Sequence variants of a minibinder against a YqgF/RNase H-like protein

The target is a YqgF/RNase H-like domain-containing protein from Sporomusaceae.

Target sequence: MSQYIIAVDPGREKCGIAVVESNEDAVLQQVVETAYLVSCVRQLAEQYATLTVILGDGTAHKQAETELRGVQVGDKLLNVKLINEKHSTEEARHLYWKYNPPKGLKRLIPVSMQVPPEPVDGYVAIILAHRYLRGGRR

Starting binder sequence: QPPMEKGIYLIKEEDGTYLPVPTYGFPKNFNRYEVDGVVFFAPKSVSEKELKEIIKNNPEYEEVKKEVLQ

A model of the two together, with the target as the first chain:
């Protein structure tokens, strides 16, 4: 039976969410409005039978932490763990390009000079999950 | 790792309604339906027939469907 964790990149207006297996494979990522964060996490916790939520320690994490720590799944509370997200956006951009390499004429431009055309908040959440799985708790 | 895809994830609210959330992923343990060219990821308890009724009865789904198709 696979084990899963949920990871959250908190934001003032939007949050990145990811579900990651213990083998580090991401099975879902989402970018949602912050107002829906709790509902999304509750349902994912139920569907993947996990209470573990890895929360980035970025600027807007305090409200997300308070709300998530109040969430019950059945008769149990979520297990919210903070993780350091320093440099996570840069790592997420590298991960984005690994899975979404440029096409056509953009292949001639280094990815370091390009901006990903899609939000990377979900990839940030994946990076946070990997940090946790690799023993990067702060 | 399977390719990720864009779609609409259904979140069941406490009042029994379903919220449409744009998503990008390959969510395991969900039913995958394709309706009008849009991929939906629904809880296992939701059949395709039920999904079509949910979409029909909730006008907010038309706006979200347009965003995903863009």
């Amino acid at each position: 039976m696979s084990q899963y964790i949920i990871a959250v990149d908190p934001g003032r207006e939007k949050c990145g969410i990811a579900v990651v297996e213990s083998n580090e494979d991401a099975v879902l990522q989402q970018v949602v409005e912050t107002a829906y964060l709790v509902s999304c996490v509750r349902q994912l916790a139920e569907q993947y039978a996990t209470l573990t939520v890895i929360l980035g320690d970025g600027t807007a994490h305090k409200q997300a932490e308070t709300e998530l720590r109040g969430v019950q799944v059945g008769d149990k509370l979520l297990n919210v763990k903070l993780i350091n997200e320093k440099h996570s956006t840069e790592e997420a951009r590298h991960l984005y390009w690994k899975y979404n390499p440029p096409k056509g004429l953009k292949r001639l431009i280094p990815v370091s000079m390009q901006v990903p055309p899609e939000p990377v908040d979900g990839y940030v959440a994946i990076i946070l999950a990997h940090r946790y799985l690799r023993g990067g708790r702060r | 790792q399977p390719p990720m895809e864009k779609g609409i994830y259904l979140i069941k609210e406490e009042d029994g309604t379903y919220l449409p959330v744009p998503t990008y992923g390959f969510p395991k343990n969900f039913n995958r339906y394709e309706v009008d060219g849009v991929v939906f990821f629904a809880p296992k308890s939701v059949s395709e027939k039920e999904l079509k009724e949910i979409i029909k009865n909730n006008p907010e789904y038309e706006e979200v469907k347009k965003e995903v198709l863009q």

All structures and outcomes here come from computed predictions of the interface, not from measurements.

1. Q: What does swapping binder Pro43 to Leu do? A: Predicted binding is about the same, so the starting design remains the parent sequence. The loop proline only grazes target Gln43, while leucine rests against target Gln47, with no evident benefit.

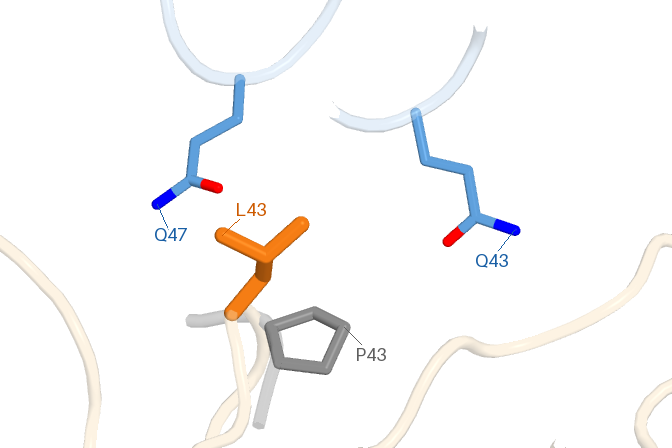
Pro43 to Leu beside target Gln43 and Gln47, with the old side chain gray, the new one orange and target residues blue. Each close-up shows one of several predicted models, with close polar atoms joined by dashes; the discussion ignores those that don't recur across predictions.

2. Q: How does binder Lys28 to Phe fare? A: Predicted affinity holds steady, and the swap is dropped. This loop position loses a salt bridge to target Glu21 and a backbone hydrogen bond to target Tyr48, but gains backbone pairing with target Val27. The changes may offset each other.

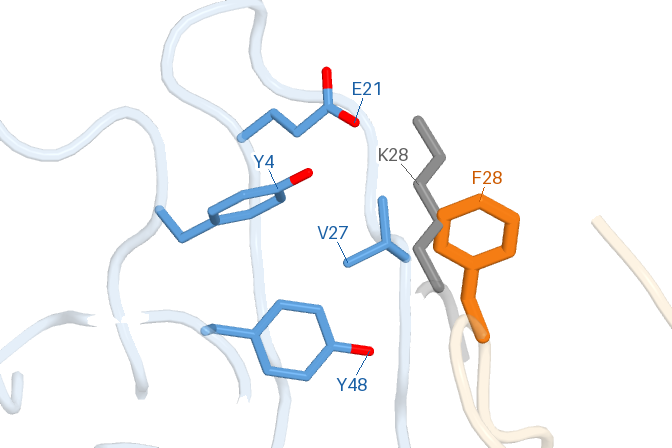
Lys28 to Phe near target Glu21, Val27 and Tyr48.

3. Q: What about Pro27 to Tyr, in the binder's second strand? A: Predicted binding is much stronger, and this becomes the parent sequence. Tyrosine keeps proline's contact with target Leu28 and adds packing and a hydrogen bond with target Gln30. Elsewhere, binder Gln1 gains a hydrogen bond to target Gln29, and binder Phe26 meets target Ala26. A ring with a polar tip probably suits this partly greasy, partly polar patch.

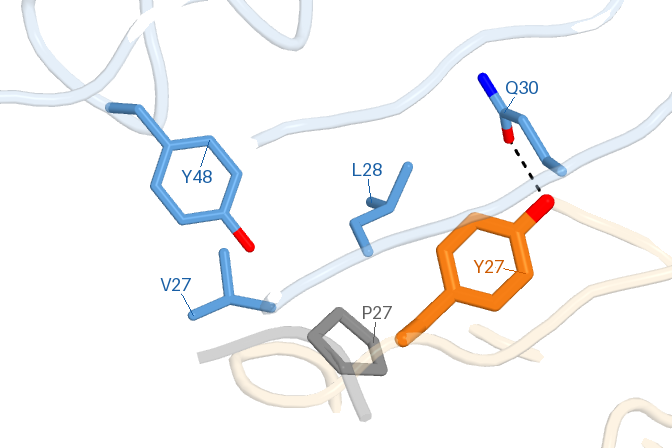
Pro27 to Tyr with target Val27, Leu28, Gln30 and Tyr48.

4. Q: What follows from binder Pro22 to Phe, in the same strand? A: Predicted binding hardly changes, and proline stays. Proline lies against target Tyr36, whereas phenylalanine only brushes target Val31 and Val32, so the larger ring seems to find no snug site.

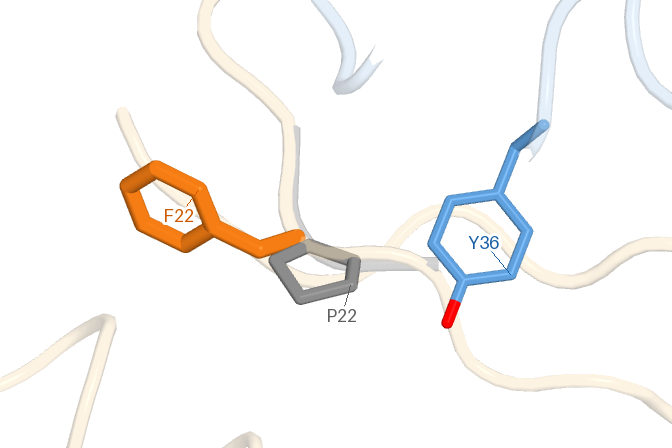
Pro22 to Phe beside target Tyr36.

5. Q: How does Gly25 to Tyr affect that binder strand? A: Predicted affinity falls sharply, so glycine stays. Glycine makes scant contact with target Gln29 and Gln30; tyrosine presses on both and on target Leu28. Binder Thr23 gains hydrogen bonds, but binder Tyr27 loses its packing on target Leu28 and its bond to target Gln30. The two rings probably compete for one patch.

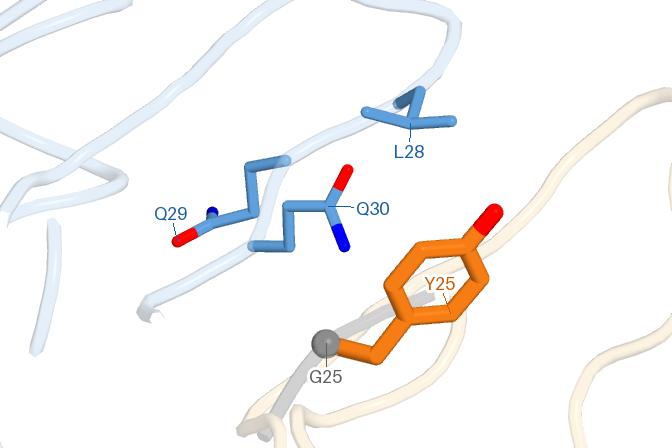
Gly25 to Tyr with target Leu28, Gln29 and Gln30.

6. Q: What happens with binder Lys6 to Glu and Tyr24 to Asp together? A: The pair is predicted to impair binding severely and is dropped. In the parent sequence, first-strand Lys6 grazes target Glu118, and second-strand Tyr24 lies against target Val31, Glu118 and Pro119. The variant cannot be placed reliably, so its contacts are unknown. Repulsion between the new acids and target Glu118 is plausible, but neither swap can be blamed alone.

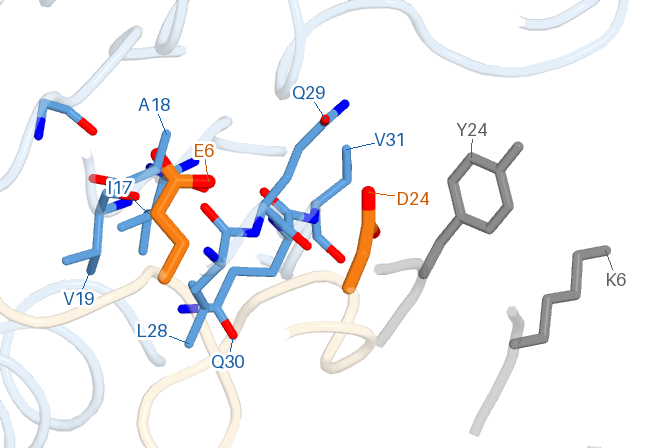
Tyr24 to Asp and Lys6 to Glu, laid onto the parent sequence's pose, with target residues including Leu28, Gln29, Gln30 and Val31.

7. Q: What does binder Pro43 to Leu do with Tyr27 present? A: Predicted affinity rises, giving a new parent sequence. Leucine packs against target Gln43, which proline hardly reaches. The same swap is neutral in trial 1, so its value may depend on how Tyr27 seats the binder.

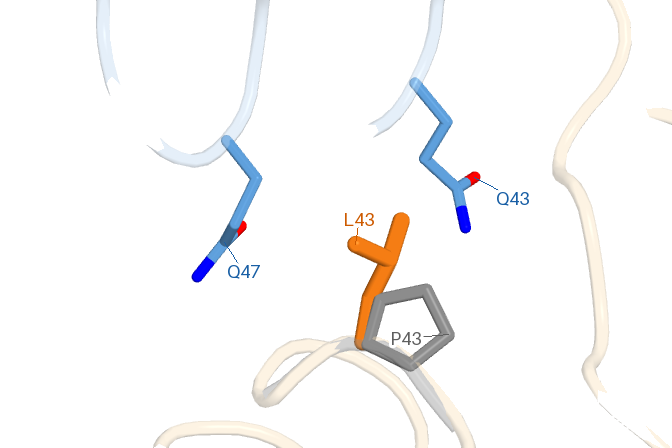
Pro43 to Leu with target Gln43 and Gln47.

8. Q: How about Gln1 to Tyr, at the binder's N-terminus? A: Predicted binding is weaker, and glutamine stays. Tyrosine keeps contact with target Tyr99 and adds target Ala26 and Ile126, while binder Lys28 gains a salt bridge to target Asp25. However, the hydrogen bond to target Gln29 disappears, which may outweigh these gains.

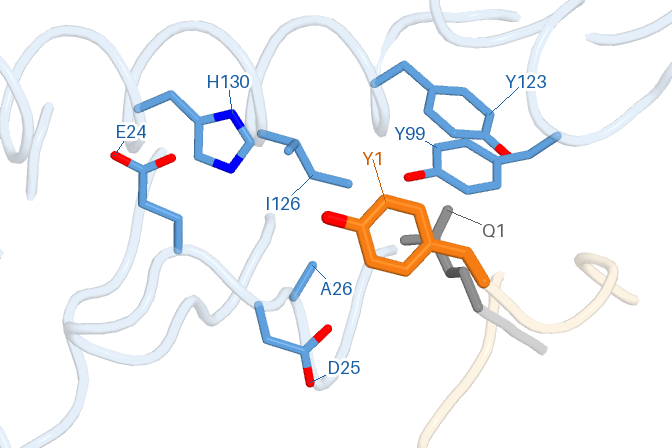
Gln1 to Tyr near target Asp25, Ala26, Tyr99 and Ile126.

9. Q: What is the effect of binder Tyr24 to Glu? A: Predicted affinity is about level, and the parent sequence stands. Glutamate gives up the ring's packing and sits near the like charge of target Glu118, yet backbone pairing with target Val31 survives. New contacts from binder Asn29 to target Gln47 and Tyr48 may compensate. An acid here is therefore not always costly.

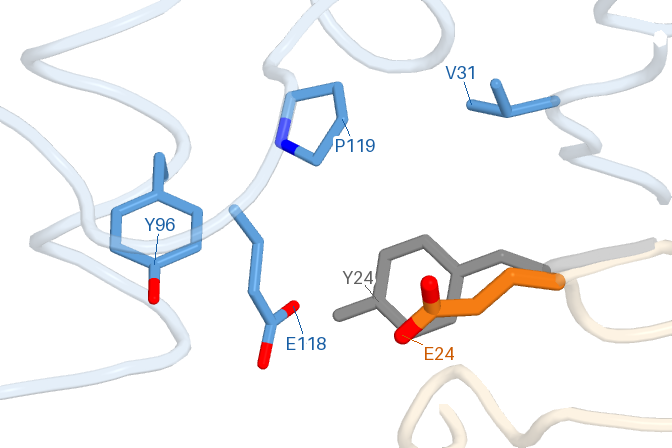
Tyr24 to Glu near target Val31, Glu118 and Pro119.

10. Q: What comes of combining binder Tyr9 to Gln with Tyr27 to Pro? A: Predicted binding is far weaker, so both tyrosines stay. In the first strand, Gln9 hydrogen-bonds to target Gln30 but lacks tyrosine's packing on target Gln30 and Cys40 and its bond to target Gln43. Pro27 only skims target Val27 and Tyr48, and the binder shifts, losing contacts with target Tyr36. Trial 3 suggests that removing Tyr27 contributes; the share of Tyr9 is unknown.

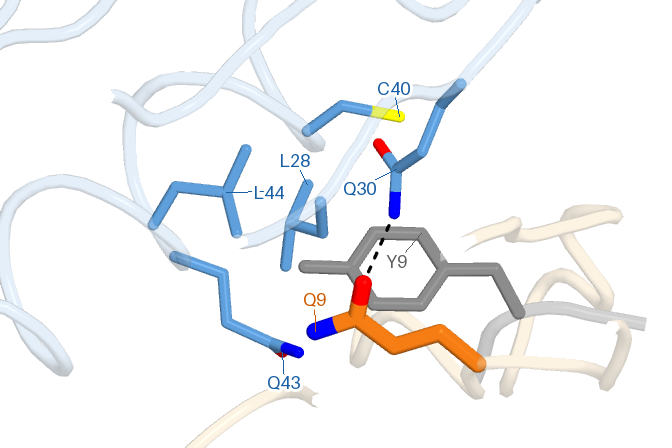
Tyr9 to Gln near target Gln30, Cys40 and Gln43.

11. Q: How do binder Pro20 to Leu and Glu67 to Lys fare together? A: They are predicted to improve binding, and both enter the parent sequence. In the binder's second helix, Lys67 replaces a like-charge encounter with target Glu33 by a salt bridge. Second-strand position 20 only grazes target Tyr36 either way, and binder Leu43 gains contact with target Gln47. The charge reversal is a plausible cause, but it is not tested alone.

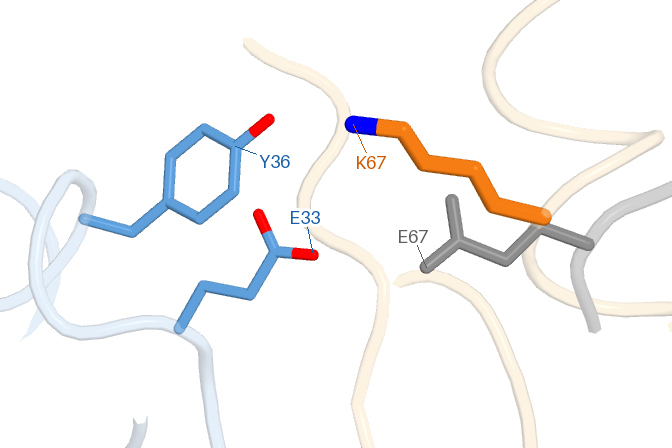
Glu67 to Lys with target Glu33 and Tyr36.

12. Q: What does binder Gly25 to Tyr do in this parent sequence? A: Predicted affinity falls steeply, and glycine is kept. The ring settles on target Leu28 and Gln30, while binder Tyr27 again loses target Leu28 and binder Tyr24 loses target Glu118. As in trial 5, the added bulk appears to displace its neighbours.

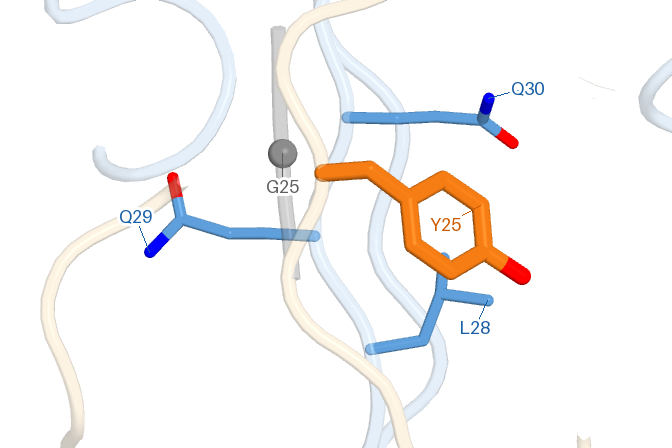
Gly25 to Tyr beside target Leu28, Gln29 and Gln30.

13. Q: And binder Leu20 to Ser? A: The swap is predicted to impair binding and is dropped. Both residues make only glancing contact with target Tyr36. Binder Lys6 gains a salt bridge to target Glu118, but binder Tyr9, Leu10 and Lys12 all lose hydrogen bonds to target Gln43. The effect seems indirect, perhaps through looser seating of the first strand.

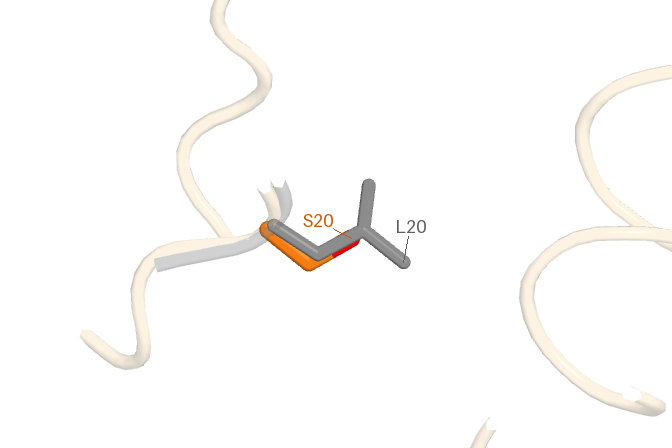
Leu20 to Ser, with no target residue close enough to draw.

14. Q: What happens with binder Lys28 to Arg? A: Predicted binding is essentially unchanged, and lysine stays. Arginine preserves the charge, the packing on target Val27 and the backbone hydrogen bonds with target Val27 and Tyr48.

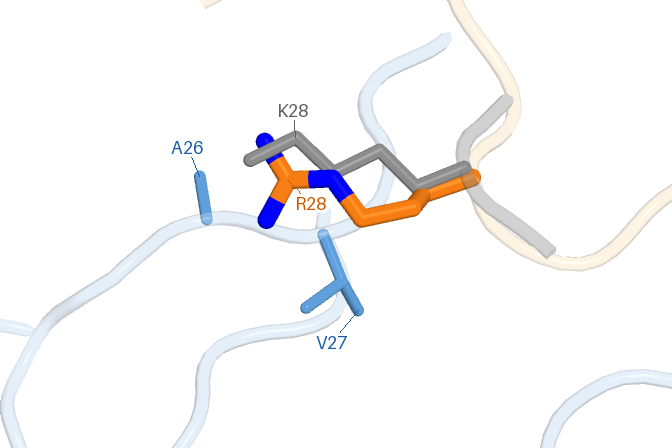
Lys28 to Arg beside target Ala26 and Val27.

15. Q: What about binder Leu20 to Val with Tyr24 to Phe? A: Predicted affinity barely moves, and neither swap is kept. Valine still grazes target Tyr36, though binder Leu19 loses its contact there. Phenylalanine retains backbone pairing with target Val31 and packing on target Glu118 and Pro119, suggesting that the hydroxyl is dispensable.

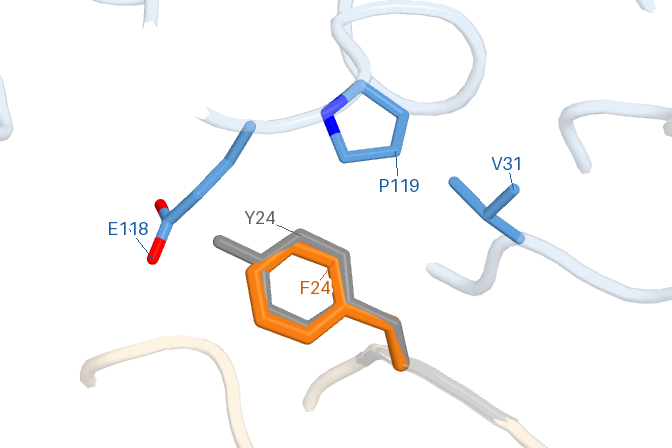
Tyr24 to Phe with target Val31, Glu118 and Pro119.

16. Q: How does binder Lys28 to Ala fare? A: Predicted binding stays much the same, as does the choice of parent sequence. Alanine keeps the contacts with target Val27 and Tyr48, and binder Met4 gains one with target Tyr123. With Phe, Arg and Ala all tolerated, position 28 probably works mainly through its backbone.

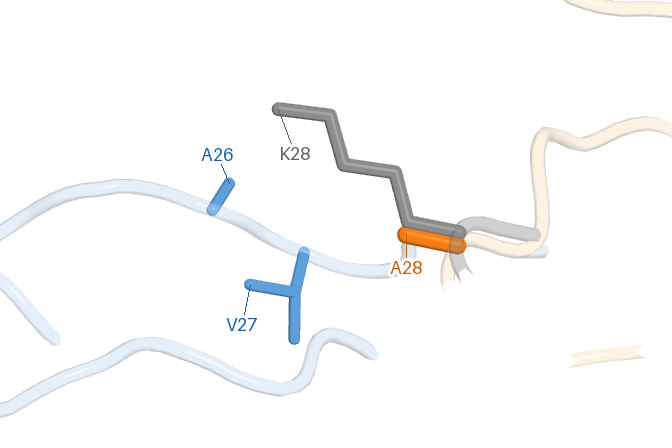
Lys28 to Ala beside target Ala26 and Val27.

17. Q: What do Thr23 to Trp and Phe26 to Ile do in the binder's second strand? A: Predicted binding is much weaker, and both are dropped. Tryptophan packs against and hydrogen-bonds to target Gln30, which threonine only brushes, while binder Tyr9 loses its packing there and binder Tyr27 its hydrogen bond. Isoleucine keeps its contacts with target Gln29 but gives up phenylalanine's reach across target Ala26, Val27 and Leu28. Crowding, lost packing or both could be responsible.

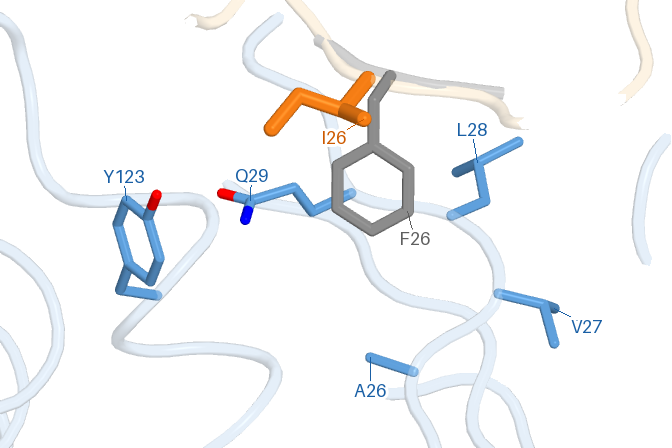
Phe26 to Ile near target Ala26, Val27, Leu28 and Gln29.

The best design overall comes from trial 11 and carries Pro20 to Leu, Pro27 to Tyr, Pro43 to Leu and Glu67 to Lys. Its interface is modelled with confidence, and its predicted binding is far stronger than the starting design's.

Final binder sequence: QPPMEKGIYLIKEEDGTYLLVPTYGFYKNFNRYEVDGVVFFALKSVSEKELKEIIKNNPEYEEVKKKVLQ

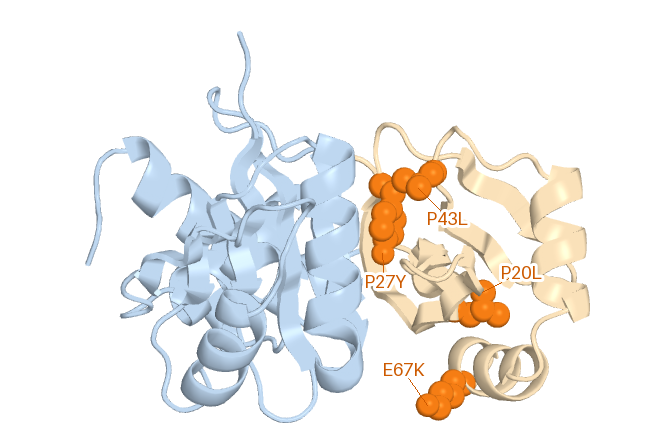
The final complex, with the target pale blue, the binder pale orange and side chains that differ from the start as orange spheres.

The predictions favor a binder whose backbone at positions 24, 26 and 28 pairs with target Val31, Gln29 and Val27. Side chains can vary at 28 and, to a degree, at 24. The clearest preferences are tyrosine at 27, covering target Leu28 and Gln30, and glycine at 25, which appears to leave it room. Binder Tyr9 and Phe26 also supply aromatic packing, although neither is tested alone.

Around this core, the predictions favor binder Leu43 against target Gln43 and Gln47, a nonpolar side chain at binder position 20, and possibly a positive charge at 67 facing target Glu33. In the binder, they disfavor tyrosine at 1 or 25, serine at 20, acids at 6 and 24 together, Gln9 with Pro27, and Trp23 with Ile26. Above all, they weigh against new bulk that takes over contacts already made with target Leu28 and Gln30.